The surface of TraM covered by this antibody is mostly helical: a greasy strip with charged and polar residues along its edges, bordered by two loops. TraM proteins are known for restraining TraR-type regulators of bacterial quorum sensing. The structures and outcomes below were all computed, with binding judged from a model's view of the interface; nothing was measured. HC is the antibody's heavy chain and LC its light chain, each numbered sequentially from its first residue.

Target, transcriptional repressor TraM from *Aminobacter*: MPDDEKGYVQPEHKLVLRPIVGLTENLPKSDLEQITIQAIKTHRRLRDLAEARQDEWHAIEAGDPSAKAARSAHIVYVTAMIGMHAQQTVLSTLLDVLGYIPSVPGD

Starting design, HC and LC: VH: EVQLVESGPGLVQPSQSLSITCTVSGFSQIRYDDHWVRQSPGKGLEWLGVIEVRGDTYYNAAFISRLSITKDNSKSQVFFKMNSLQPNDTAVYYCDRWSVIQSSDPYWGQGTLVTVSA VL: DVLMTQSPLSLPVSLGDQASISCRSSQTLLNSKGKNYLEWYLQKPGQSPKLLIYKASYRNYGVPDRFSGSGSGTDFTLKISRVEAEDLGVYYCFQTLNNVHTFGGGTKLEIK

Co-folded model of the target and the binder:
Amino acid sequence: MPDDEKGYVQPEHKLVLRPIVGLTENLPKSDLEQITIQAIKTHRRLRDLAEARQDEWHAIEAGDPSAKAARSAHIVYVTAMIGMHAQQTVLSTLLDVLGYIPSVPGD
Amino acid sequence: EVQLVESGPGLVQPSQSLSITCTVSGFSQIRYDDHWVRQSPGKGLEWLGVIEVRGDTYYNAAFISRLSITKDNSKSQVFFKMNSLQPNDTAVYYCDRWSVIQSSDPYWGQGTLVTVSA
Amino acid sequence: DVLMTQSPLSLPVSLGDQASISCRSSQTLLNSKGKNYLEWYLQKPGQSPKLLIYKASYRNYGVPDRFSGSGSGTDFTLKISRVEAEDLGVYYCFQTLNNVHTFGGGTKLEIK
């Protein structure tokens, strides 16, 4: 049998940010809730930003763009998507440590 | 590995009840809602209902009088029960897992064919 | 429940044609923040449905730009600017505005 202890399957849904777990696993639930609620709000902002960048990119492509303008708009959109997905991983980790989805004020 | 496996009876007699178990592995216990969908040649995809992470249920109005969705988190199982089956309930039944963080693009189970004899 | 009506039910095309699929809802899908909770899925033969468009007009990652979604409120359209063989299958609209969701009846995109 292969000696494959070096590797493990890491689908994105299973990513765990160990430094975040270490910082949070012993916090009182009320403190972790506060941190997690801010992470939810940050995720919402980054999602809204990524959508806005997609709208801008679409509008530029519909307007007969130069190649430079099209490339620049695409890079801006991809950058926003990277930020949003990174935050999704952070939020997933916090929720798994907290063990429930907290109520967000103003929902 | 992420898996959703439906286990159902295959063949059901008219007027009997259908019970399907969805066994879930590789998922967070608290970040997903569990939906049920069926697909038939005559009607395509039909959304049947959901059990949310906190246990609240919502059902398609056409099925609410005969459908019950429950779950057992300790076994990582979701249960679908539908009463009074008729031949037009013949379909492939899916359990779907929807992230509460991501807004779209659920994980689909493999599906289980349920045939109601004519 | 929100009723979703798709047309046409079957759409025969030649490769390279433009295709247009309509979806109408019995209630507005526009939420208080100006976003339409309407999705488009493609199911290819033997596969699970795959998300193409979310919130009426945003392409999912990896979806070719020949797919575009438009519309607001109760009337929505999916367009394919140049149909390719890999685009064949059944297209569904899907509303997620409230806790009860609804698929449209489906549109089969097929070669003449």
């Amino acid at each position: 049998m292969p000696d494959d202890e070096k590797g493990y399957v890491q689908p994105e849904h299973k990513l765990v940010l160990r430094p975040i777990v270490g910082l949070t696993e012993n916090l009182p639930k009320s403190d972790l809730e506060q941190i997690t609620i801010q992470a939810i709000k940050t995720h919402r902002r980054l999602r809204d930003l990524a959508e806005a960048r997609q709208d801008e990119w679409h509008a530029i492509e519909a307007g007969d763009p130069s190649a430079k303008a099209a490339r620049s708009a695409h890079i801006v959109y991809v950058t926003a998507m990277i930020g949003m997905h990174a935050q999704q991983t952070v939020l997933s980790t916090l929720l798994d440590v907290l063990g429930y989805i907290p109520s967000v004020p103003g929902d | 590995e992420v898996q959703l496996v439906e286990s159902g009876p295959g063949l059901v007699q008219p007027s009997q009840s259908l019970s399907i178990t969805c066994t879930v592995s590789g998922f967070s216990q608290i970040r997903y809602d569990d939906h049920w969908v069926r697909q038939s040649p005559g009607k395509g995809l039909e959304w049947l209902g959901v059990i949310e992470v906190r246990g609240d249920t919502y059902y398609n109005a056409a099925f609410i009088s005969r459908l019950s969705i429950t779950k057992d988190n300790s076994k990582s199982q979701v249960f679908f029960k539908m009463n009074s089956l008729q031949p037009n309930d013949t379909a492939v039944y899916y359990c779907d897992r929807w992230s509460v963080i991501q807004s779209s693009d659920p994980y689909w189970g493999q599906g289980t064919l349920v045939t109601v004899s004519a | 429940d929100v009723l979703m009506t798709q047309s046409p039910l079957s759409l025969p095309v030649s490769l390279g044609d433009q295709a247009s699929i309509s979806c109408r809802s019995s209630q507005t899908l526009l939420n208080s923040k100006g976003k339409n909770y309407l999705e488009w899925y493609l199911q290819k033969p033997g596969q699970s449905p795959k998300l193409l468009i979310y919130k009426a007009s945003y392409r999912n990652y990896g979806v070719p730009d020949r797919f575009s979604g438009s519309g607001s409120g109760t009337d929505f359209t999916l367009k394919i600017s140049r149909v390719e063989a890999e685009d064949l299958g059944v297209y569904y609209c899907f509303q997620t505005l409230n806790n009860v969701h609804t698929f449209g009846g489906g549109t089969k995109l097929e070669i003449k």

The HC faced the target's Leu91, Ser92, Leu95 and Asp96, and the loop at Gly99 to Ile101. HC Ile101 packed against the two leucines, while HC Arg31 paired with Asp96 and hydrogen-bonded to Ser92. The LC covered a more polar patch, where LC Lys35 and Lys55 met Glu51 and LC Tyr58 lay over Glu51, Gln54 and Asp55.

### Trial 1: HC 31, 101 and 106, LC 61

The changes were HC Arg31Gln, Ile101Phe and Pro106Gln, with LC Tyr61Arg. Predicted affinity increased, and the variant became the parent sequence. HC Gln31 kept the hydrogen bond to Ser92 but lost the salt bridge to Asp96. In the third HC loop, Phe101 held Leu91 and Leu95 and added the target's Ile40 and Ile101. The larger aromatic side chain probably suited this greasy strip, though the pose also shifted and four changes came together.

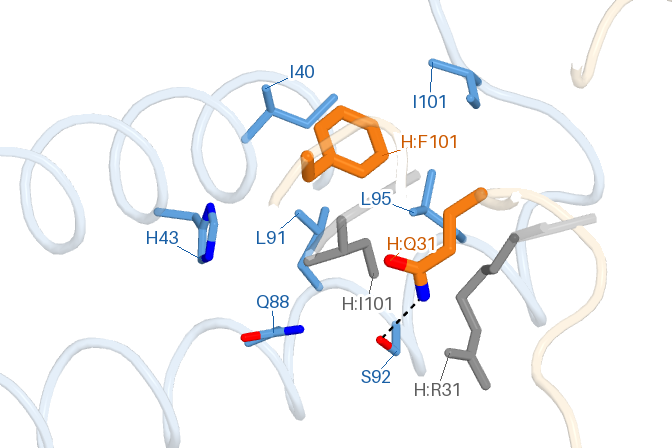
HC Ile101Phe and Arg31Gln are shown near target Ile40, Leu91, Ser92 and Leu95, with old side chains gray, new ones orange and target residues blue. Only one of the repeated predictions is pictured each time, with dashes for its possible hydrogen bonds; the description keeps to bonds found in a majority of the models.

### Trial 2: HC 27, 29 and 54, LC 59

HC Phe27Ile, Gln29Pro and Arg54Lys were combined with LC Arg59Gln. The new variant was more likely to bind, by the model, and replaced the parent sequence. HC Ile27, in the first loop, now packed against Lys14, whereas HC Lys54 lost its predecessor's hydrogen bond to the backbone of the target's Ile101. At LC 59, the binder's own backbone bonded to Gln54 before and after, so that contact did not depend on the side chain. The contacts do not show which change helped.

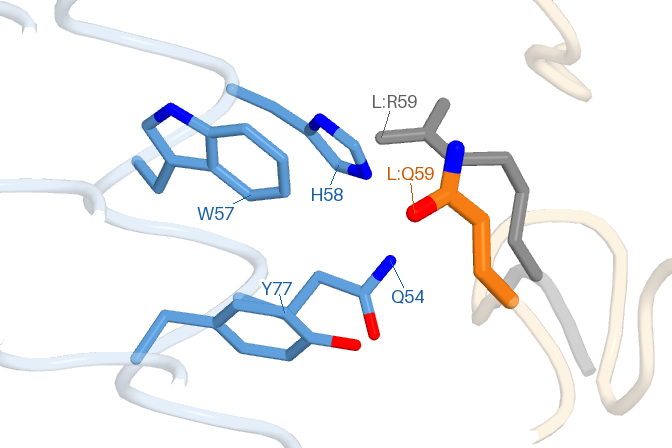
LC Arg59Gln is shown beside target Gln54, Trp57, His58 and Tyr77.

### Trial 3: HC 31 and 54

Here HC Gln31Ile was paired with HC Lys54Arg. The variant was expected to be a weaker binder, and the parent sequence stayed. Gln31 had hydrogen-bonded to Ser92 and touched Leu95; Ile31 kept Leu95 and reached the target's Ile101, but could not replace the hydrogen bond. That lost polarity is a likely reason. Arg54 came only marginally close to Ile101.

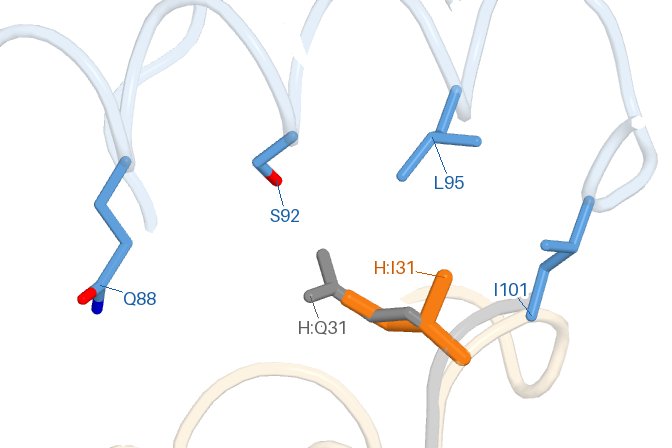
HC Gln31Ile is shown with target Ser92, Leu95 and Ile101.

### Trial 4: HC 27, 28 and 107, LC 58

Four changes were made: HC Ile27Arg, Ser28Gly and Tyr107Ile, and LC Tyr58Asp. Predicted binding was much weaker, so the parent sequence was kept. The model placed the variant without confidence, leaving no new contacts to interpret. In the parent, HC Ile27 packed on Lys14 and LC Tyr58 covered Glu51, Gln54 and Asp55. Charge offers a plausible reason: Arg27 would meet a positive lysine, and Asp58 two negative residues.

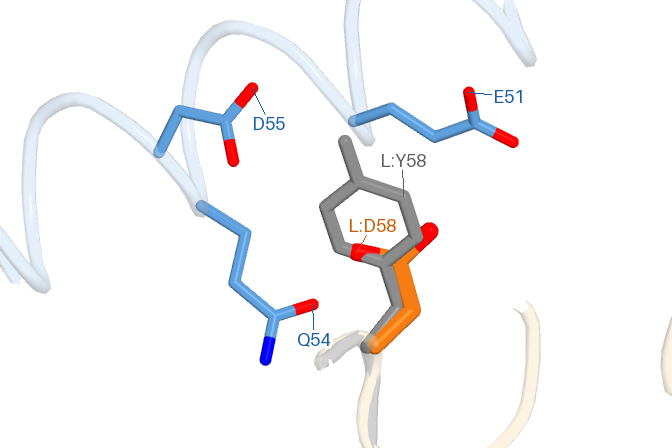
LC Tyr58Asp is laid onto the earlier design's pose, near target Glu51, Gln54 and Asp55.

### Trial 5: HC 31, LC 55, 59 and 61

HC Gln31Val was joined by LC Lys55Asn, Gln59Met and Arg61Asn. This combination was expected to reduce affinity sharply, and the parent sequence stood. LC Lys55, in the second loop, had formed a salt bridge with Glu51, which Asn55 scarcely met. LC Arg61 had paired with Glu12; Asn61 packed on His85 instead. HC Val31 lost the hydrogen bond to Ser92. Losing two charge pairs probably hurt, although the trial cannot rank the four changes.

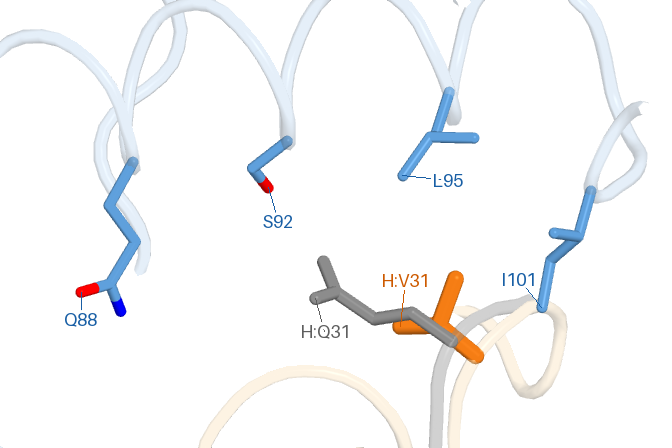
HC Gln31Val is shown with target Ser92, Leu95 and Ile101.

### Trial 6: HC 53, 100 and 101, LC 54

The changes were HC Val53Ile, Val100Leu and Phe101Trp, with LC Tyr54Trp. The model made this a far weaker binder, and the parent sequence was retained. HC Phe101 had filled the strip between Ile40, Leu91, Leu95 and Ile101, with HC Val53 also against Ile101. All four replacements were bulkier, so crowding is possible, but the variant's pose was too uncertain to confirm it.

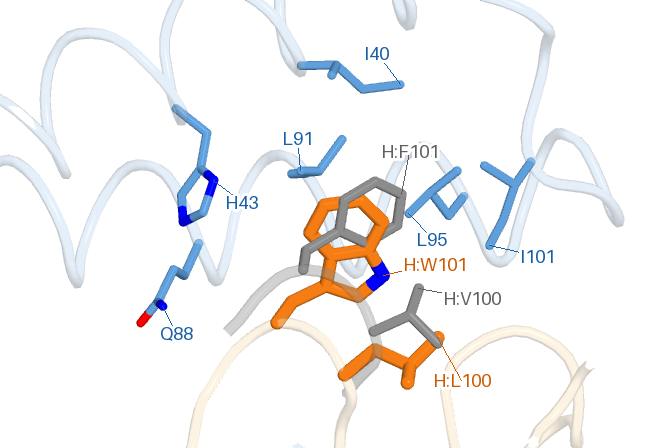
HC Phe101Trp and Val100Leu are shown near target Ile40, Leu91, Leu95 and Ile101.

### Trial 7: HC 101 and 105, LC 58 and 61

HC Phe101Leu and Asp105Thr were tested with LC Tyr58His and Arg61Tyr. Predicted affinity decreased greatly; the parent sequence remained. HC Leu101 held Leu91 and Leu95 but lost Ile40 and Ile101. HC Thr105 gave up a hydrogen bond to Gln88, and LC His58 bonded to Gln54 rather than Asp55. The smaller, non-aromatic Leu101 probably filled the strip less well, but its share of the loss is unknown.

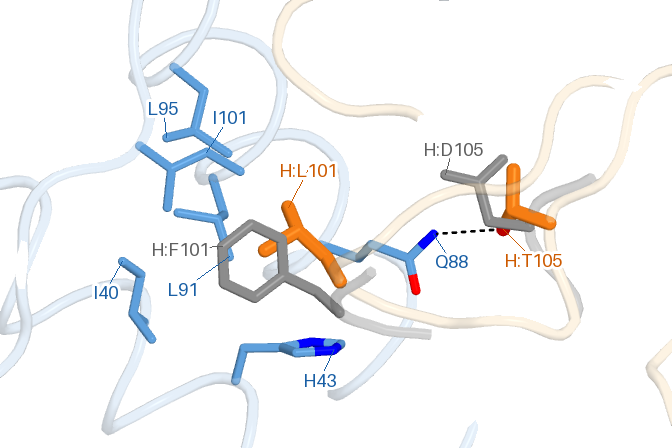
HC Phe101Leu and Asp105Thr are shown with target Ile40, Gln88, Leu91 and Leu95.

### Trial 8: HC 105, LC 58

This trial joined HC Asp105Ile to LC Tyr58Leu. The pair was less likely to bind, by the model, and did not displace the parent sequence. HC Ile105 packed on Gln88 where Asp105 had hydrogen-bonded to it. LC Leu58 still covered Glu51 and Gln54 but lost the packing and hydrogen bond to Asp55. Greasy side chains probably served these polar neighbors poorly, even as HC Gln31 gained contacts with Ser92 and Asp96.

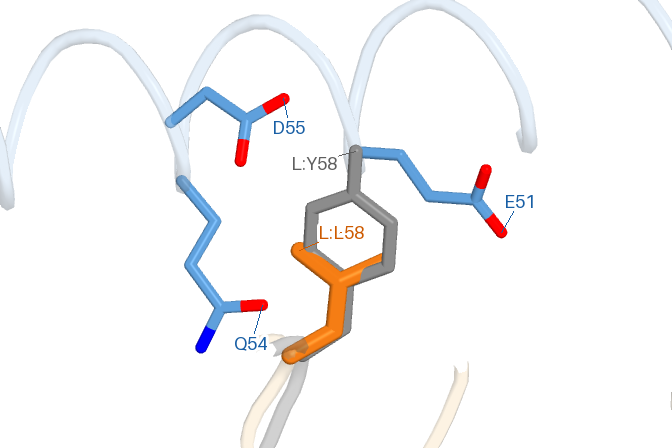
LC Tyr58Leu is shown with target Glu51, Gln54 and Asp55.

### Trial 9: HC 99 and 105, LC 57 and 58

HC Ser99Asn and Asp105Asn were made with LC Ser57Lys and Tyr58Leu. Predicted binding was weaker than the parent sequence's, which was therefore kept. LC Lys57 formed a new salt bridge with Asp55, yet neighboring Leu58 retained only Glu51. HC Asn105 lost its hold on Gln88. The added charge pair evidently did not make up for the whole set of changes, with the lost tyrosine contacts a likely factor.

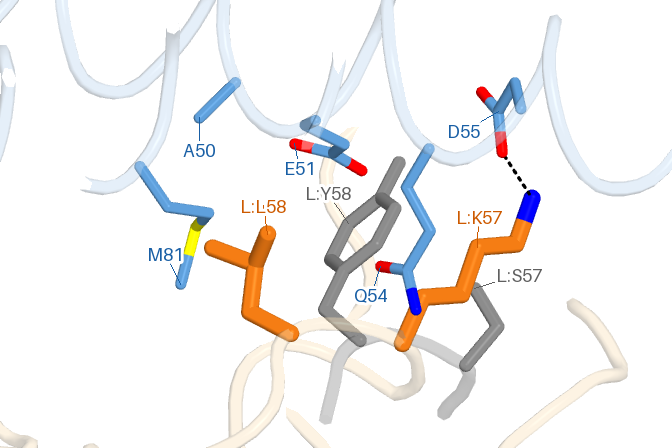
LC Tyr58Leu and Ser57Lys are shown near target Glu51, Gln54 and Asp55.

### Trial 10: HC 26, 27, 102 and 107

All four changes were in the HC: Gly26Ala, Ile27Val, Gln102Arg and Tyr107Phe. The variant was expected to be a weaker binder, and the parent sequence was unchanged. Val27 still packed on Lys14, Phe107 still packed on Glu12, and Arg102 kept Met84 while adding Gln88. Since most contacts survived or grew, they do not explain the result.

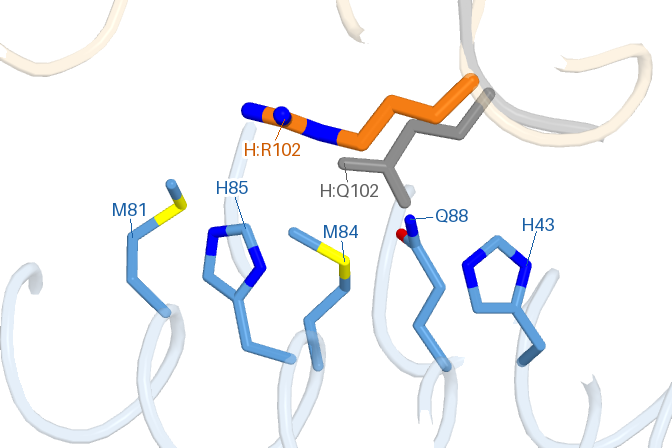
HC Gln102Arg is shown with target His43, Met84, His85 and Gln88.

### Trial 11: HC 99 and 101

HC Ser99Gly accompanied HC Phe101Val. Together they were expected to reduce affinity, so the parent sequence carried on. Neither Ser99 nor Gly99 held a steady target contact. Val101 packed on His43 and Leu91 but lost Ile40, Leu95 and Ile101, and the pose shifted. The small valine probably left much of the greasy strip uncovered.

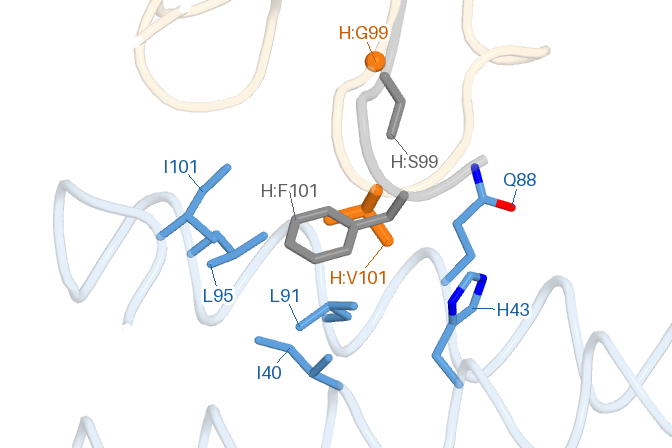
HC Phe101Val and Ser99Gly are shown near target Ile40, His43, Leu91 and Leu95.

### Trial 12: HC 101, LC 55

HC Phe101Leu was combined with LC Lys55Ile. Predicted affinity fell steeply, leaving the parent sequence in place. Leu101 packed on Gln88, Leu91, Ser92 and Leu95, though not on Ile40 or Ile101. LC Ile55 carried no charge to pair with Glu51 and hardly met it. Loss of that salt bridge is a likely contributor, but the two changes were not separated.

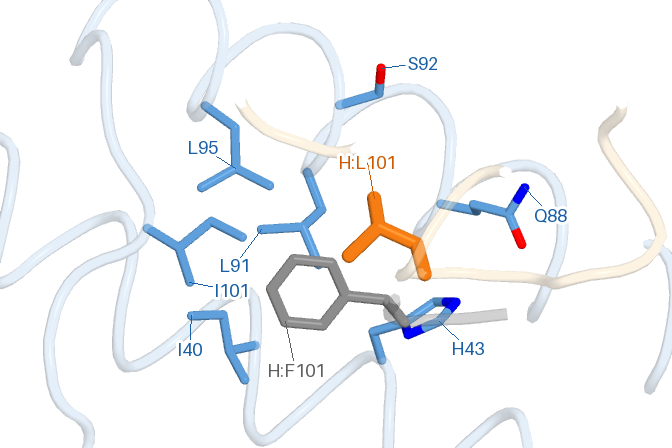
HC Phe101Leu is shown with target Ile40, Leu91, Ser92 and Leu95.

### Trial 13: HC 27 and 99

The two changes were HC Ile27Met and HC Ser99Gly. Predicted binding was stronger, and this variant became the parent sequence. Met27 packed on Lys14 as Ile27 had, and Gly99 again made no steady contact. HC Gln31 gained contacts with Ser92 and Asp96, but similar gains had appeared in Trials 8 and 10, so they do not account for the improvement.

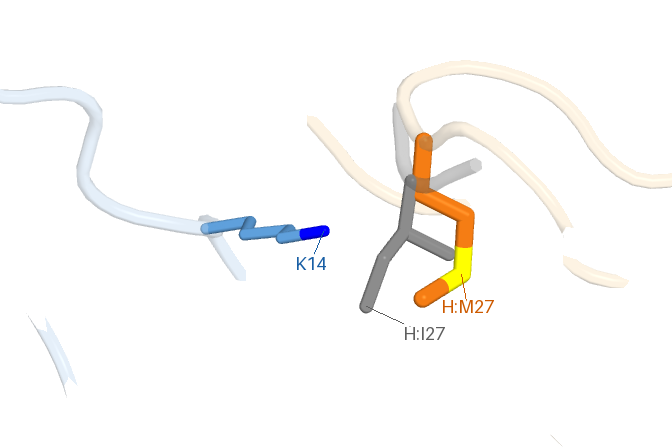
HC Ile27Met is shown against target Lys14.

### Trial 14: HC 28, 30, 53 and 100

HC Ser28Lys, Ile30Phe, Val53Ile and Val100Met were introduced together. By the model, the result was much less likely to bind, and the parent sequence held. Lys28 packed on Asp96 and hydrogen-bonded to its backbone, but Phe30 lost Tyr100 and Ile53 lost its firm packing on the target's Ile101. HC Gln102 also let go of His43 and Met84. Added bulk may have disturbed the fit.

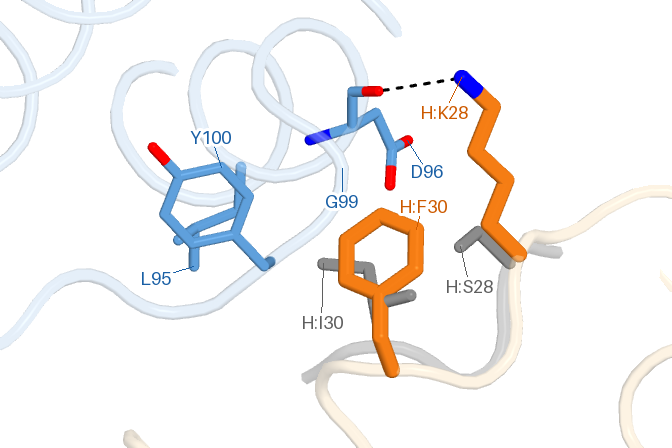
HC Ile30Phe and Ser28Lys are shown near target Leu95, Asp96, Gly99 and Tyr100.

### Trial 15: HC 32, LC 54

The changes were HC Tyr32Asp and LC Tyr54Phe. Predicted binding was far weaker, and the parent sequence was kept. HC Tyr32 had made only light contact with Lys14 and Ser92, and Asp32 made none that lasted. LC Phe54 packed on Gln54, but in a different pose. These small local contacts do not explain so large a loss.

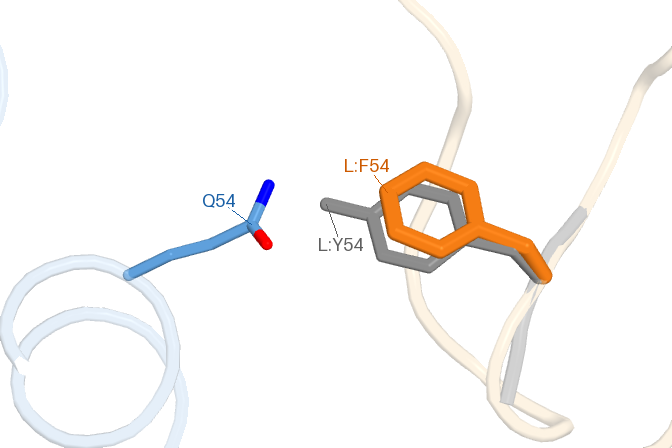
LC Tyr54Phe is shown near target Gln54, with the old binder laid onto the new pose.

### Trial 16: HC 32, 102 and 105, LC 57

HC Tyr32Ser, Gln102Val and Asp105Leu were made alongside LC Ser57His. The combination was expected to be a much weaker binder, so the parent sequence stayed. HC Gln102 had hydrogen-bonded to His43 and packed on Met84 and Gln88; Val102 had no steady contact. None of the other new side chains did either, and the pose shifted. Replacing polar Gln102 with valine probably contributed.

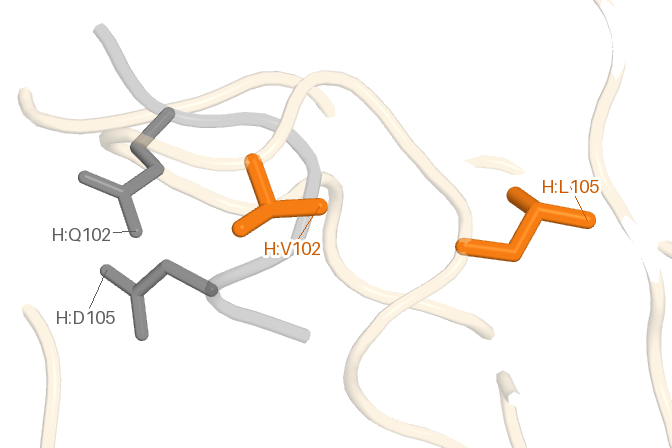
HC Gln102Val and Asp105Leu are shown with the old binder laid onto the new pose, where no target residue is close enough to be drawn.

### Trial 17: HC 26, 102 and 107, LC 61

HC Gly26Arg, Gln102Tyr and Tyr107Trp were joined by LC Arg61Lys. Predicted affinity decreased, and the parent sequence was not replaced. HC Tyr102 packed on Met84, His85 and Gln88 but lost the hydrogen bond to His43. HC Trp107 made only faint contact with Glu12, while LC Lys61 still packed on His85. The lost polar contact may have mattered.

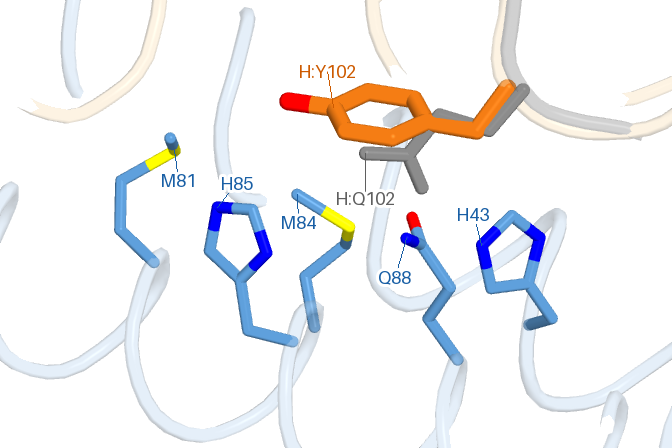
HC Gln102Tyr is shown with target His43, Met84, His85 and Gln88.

### The best design

The variant from Trial 13 was the overall best, with predicted binding much stronger than the starting design's.

Best design, HC and LC: VH: EVQLVESGPGLVQPSQSLSITCTVSGMSPIQYDDHWVRQSPGKGLEWLGVIEVKGDTYYNAAFISRLSITKDNSKSQVFFKMNSLQPNDTAVYYCDRWGVFQSSDQYWGQGTLVTVSA VL: DVLMTQSPLSLPVSLGDQASISCRSSQTLLNSKGKNYLEWYLQKPGQSPKLLIYKASYQNRGVPDRFSGSGSGTDFTLKISRVEAEDLGVYYCFQTLNNVHTFGGGTKLEIK

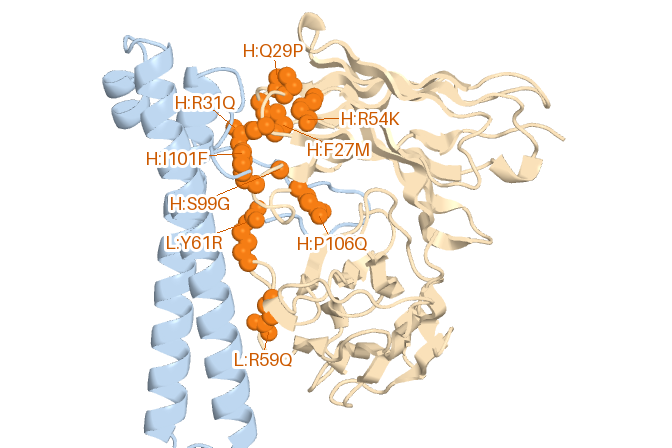
The whole complex is shown with the target pale blue, the binder pale orange, and side chains that differ from the start as orange spheres.

### What this target wants from a binder

The predictions favor an aromatic side chain of phenylalanine's size at HC 101, set among Ile40, Leu91, Leu95 and Ile101. Leucine, valine and tryptophan all appeared in weaker variants, though always with other changes. Nearby, HC 31 favors polar glutamine, facing Ser92 and Asp96, over isoleucine or valine. HC 102 also favors glutamine, which can bond to His43; arginine, valine and tyrosine came with losses.

At HC 27, uncharged isoleucine or methionine against Lys14 looks preferable to arginine. Valine also came with a loss, so greasiness alone is not enough.

On the LC, Lys55 should keep its positive charge opposite Glu51, and Tyr58 its contacts with Glu51, Gln54 and Asp55. Aspartate, histidine and leucine at LC 58 all accompanied weaker predictions.

The model gives reason to avoid giving up these charge pairs and polar contacts for greasy side chains, or adding bulk around HC 53 and 100. Most changes were tested in groups, so these are preferences to test one at a time, not settled rules.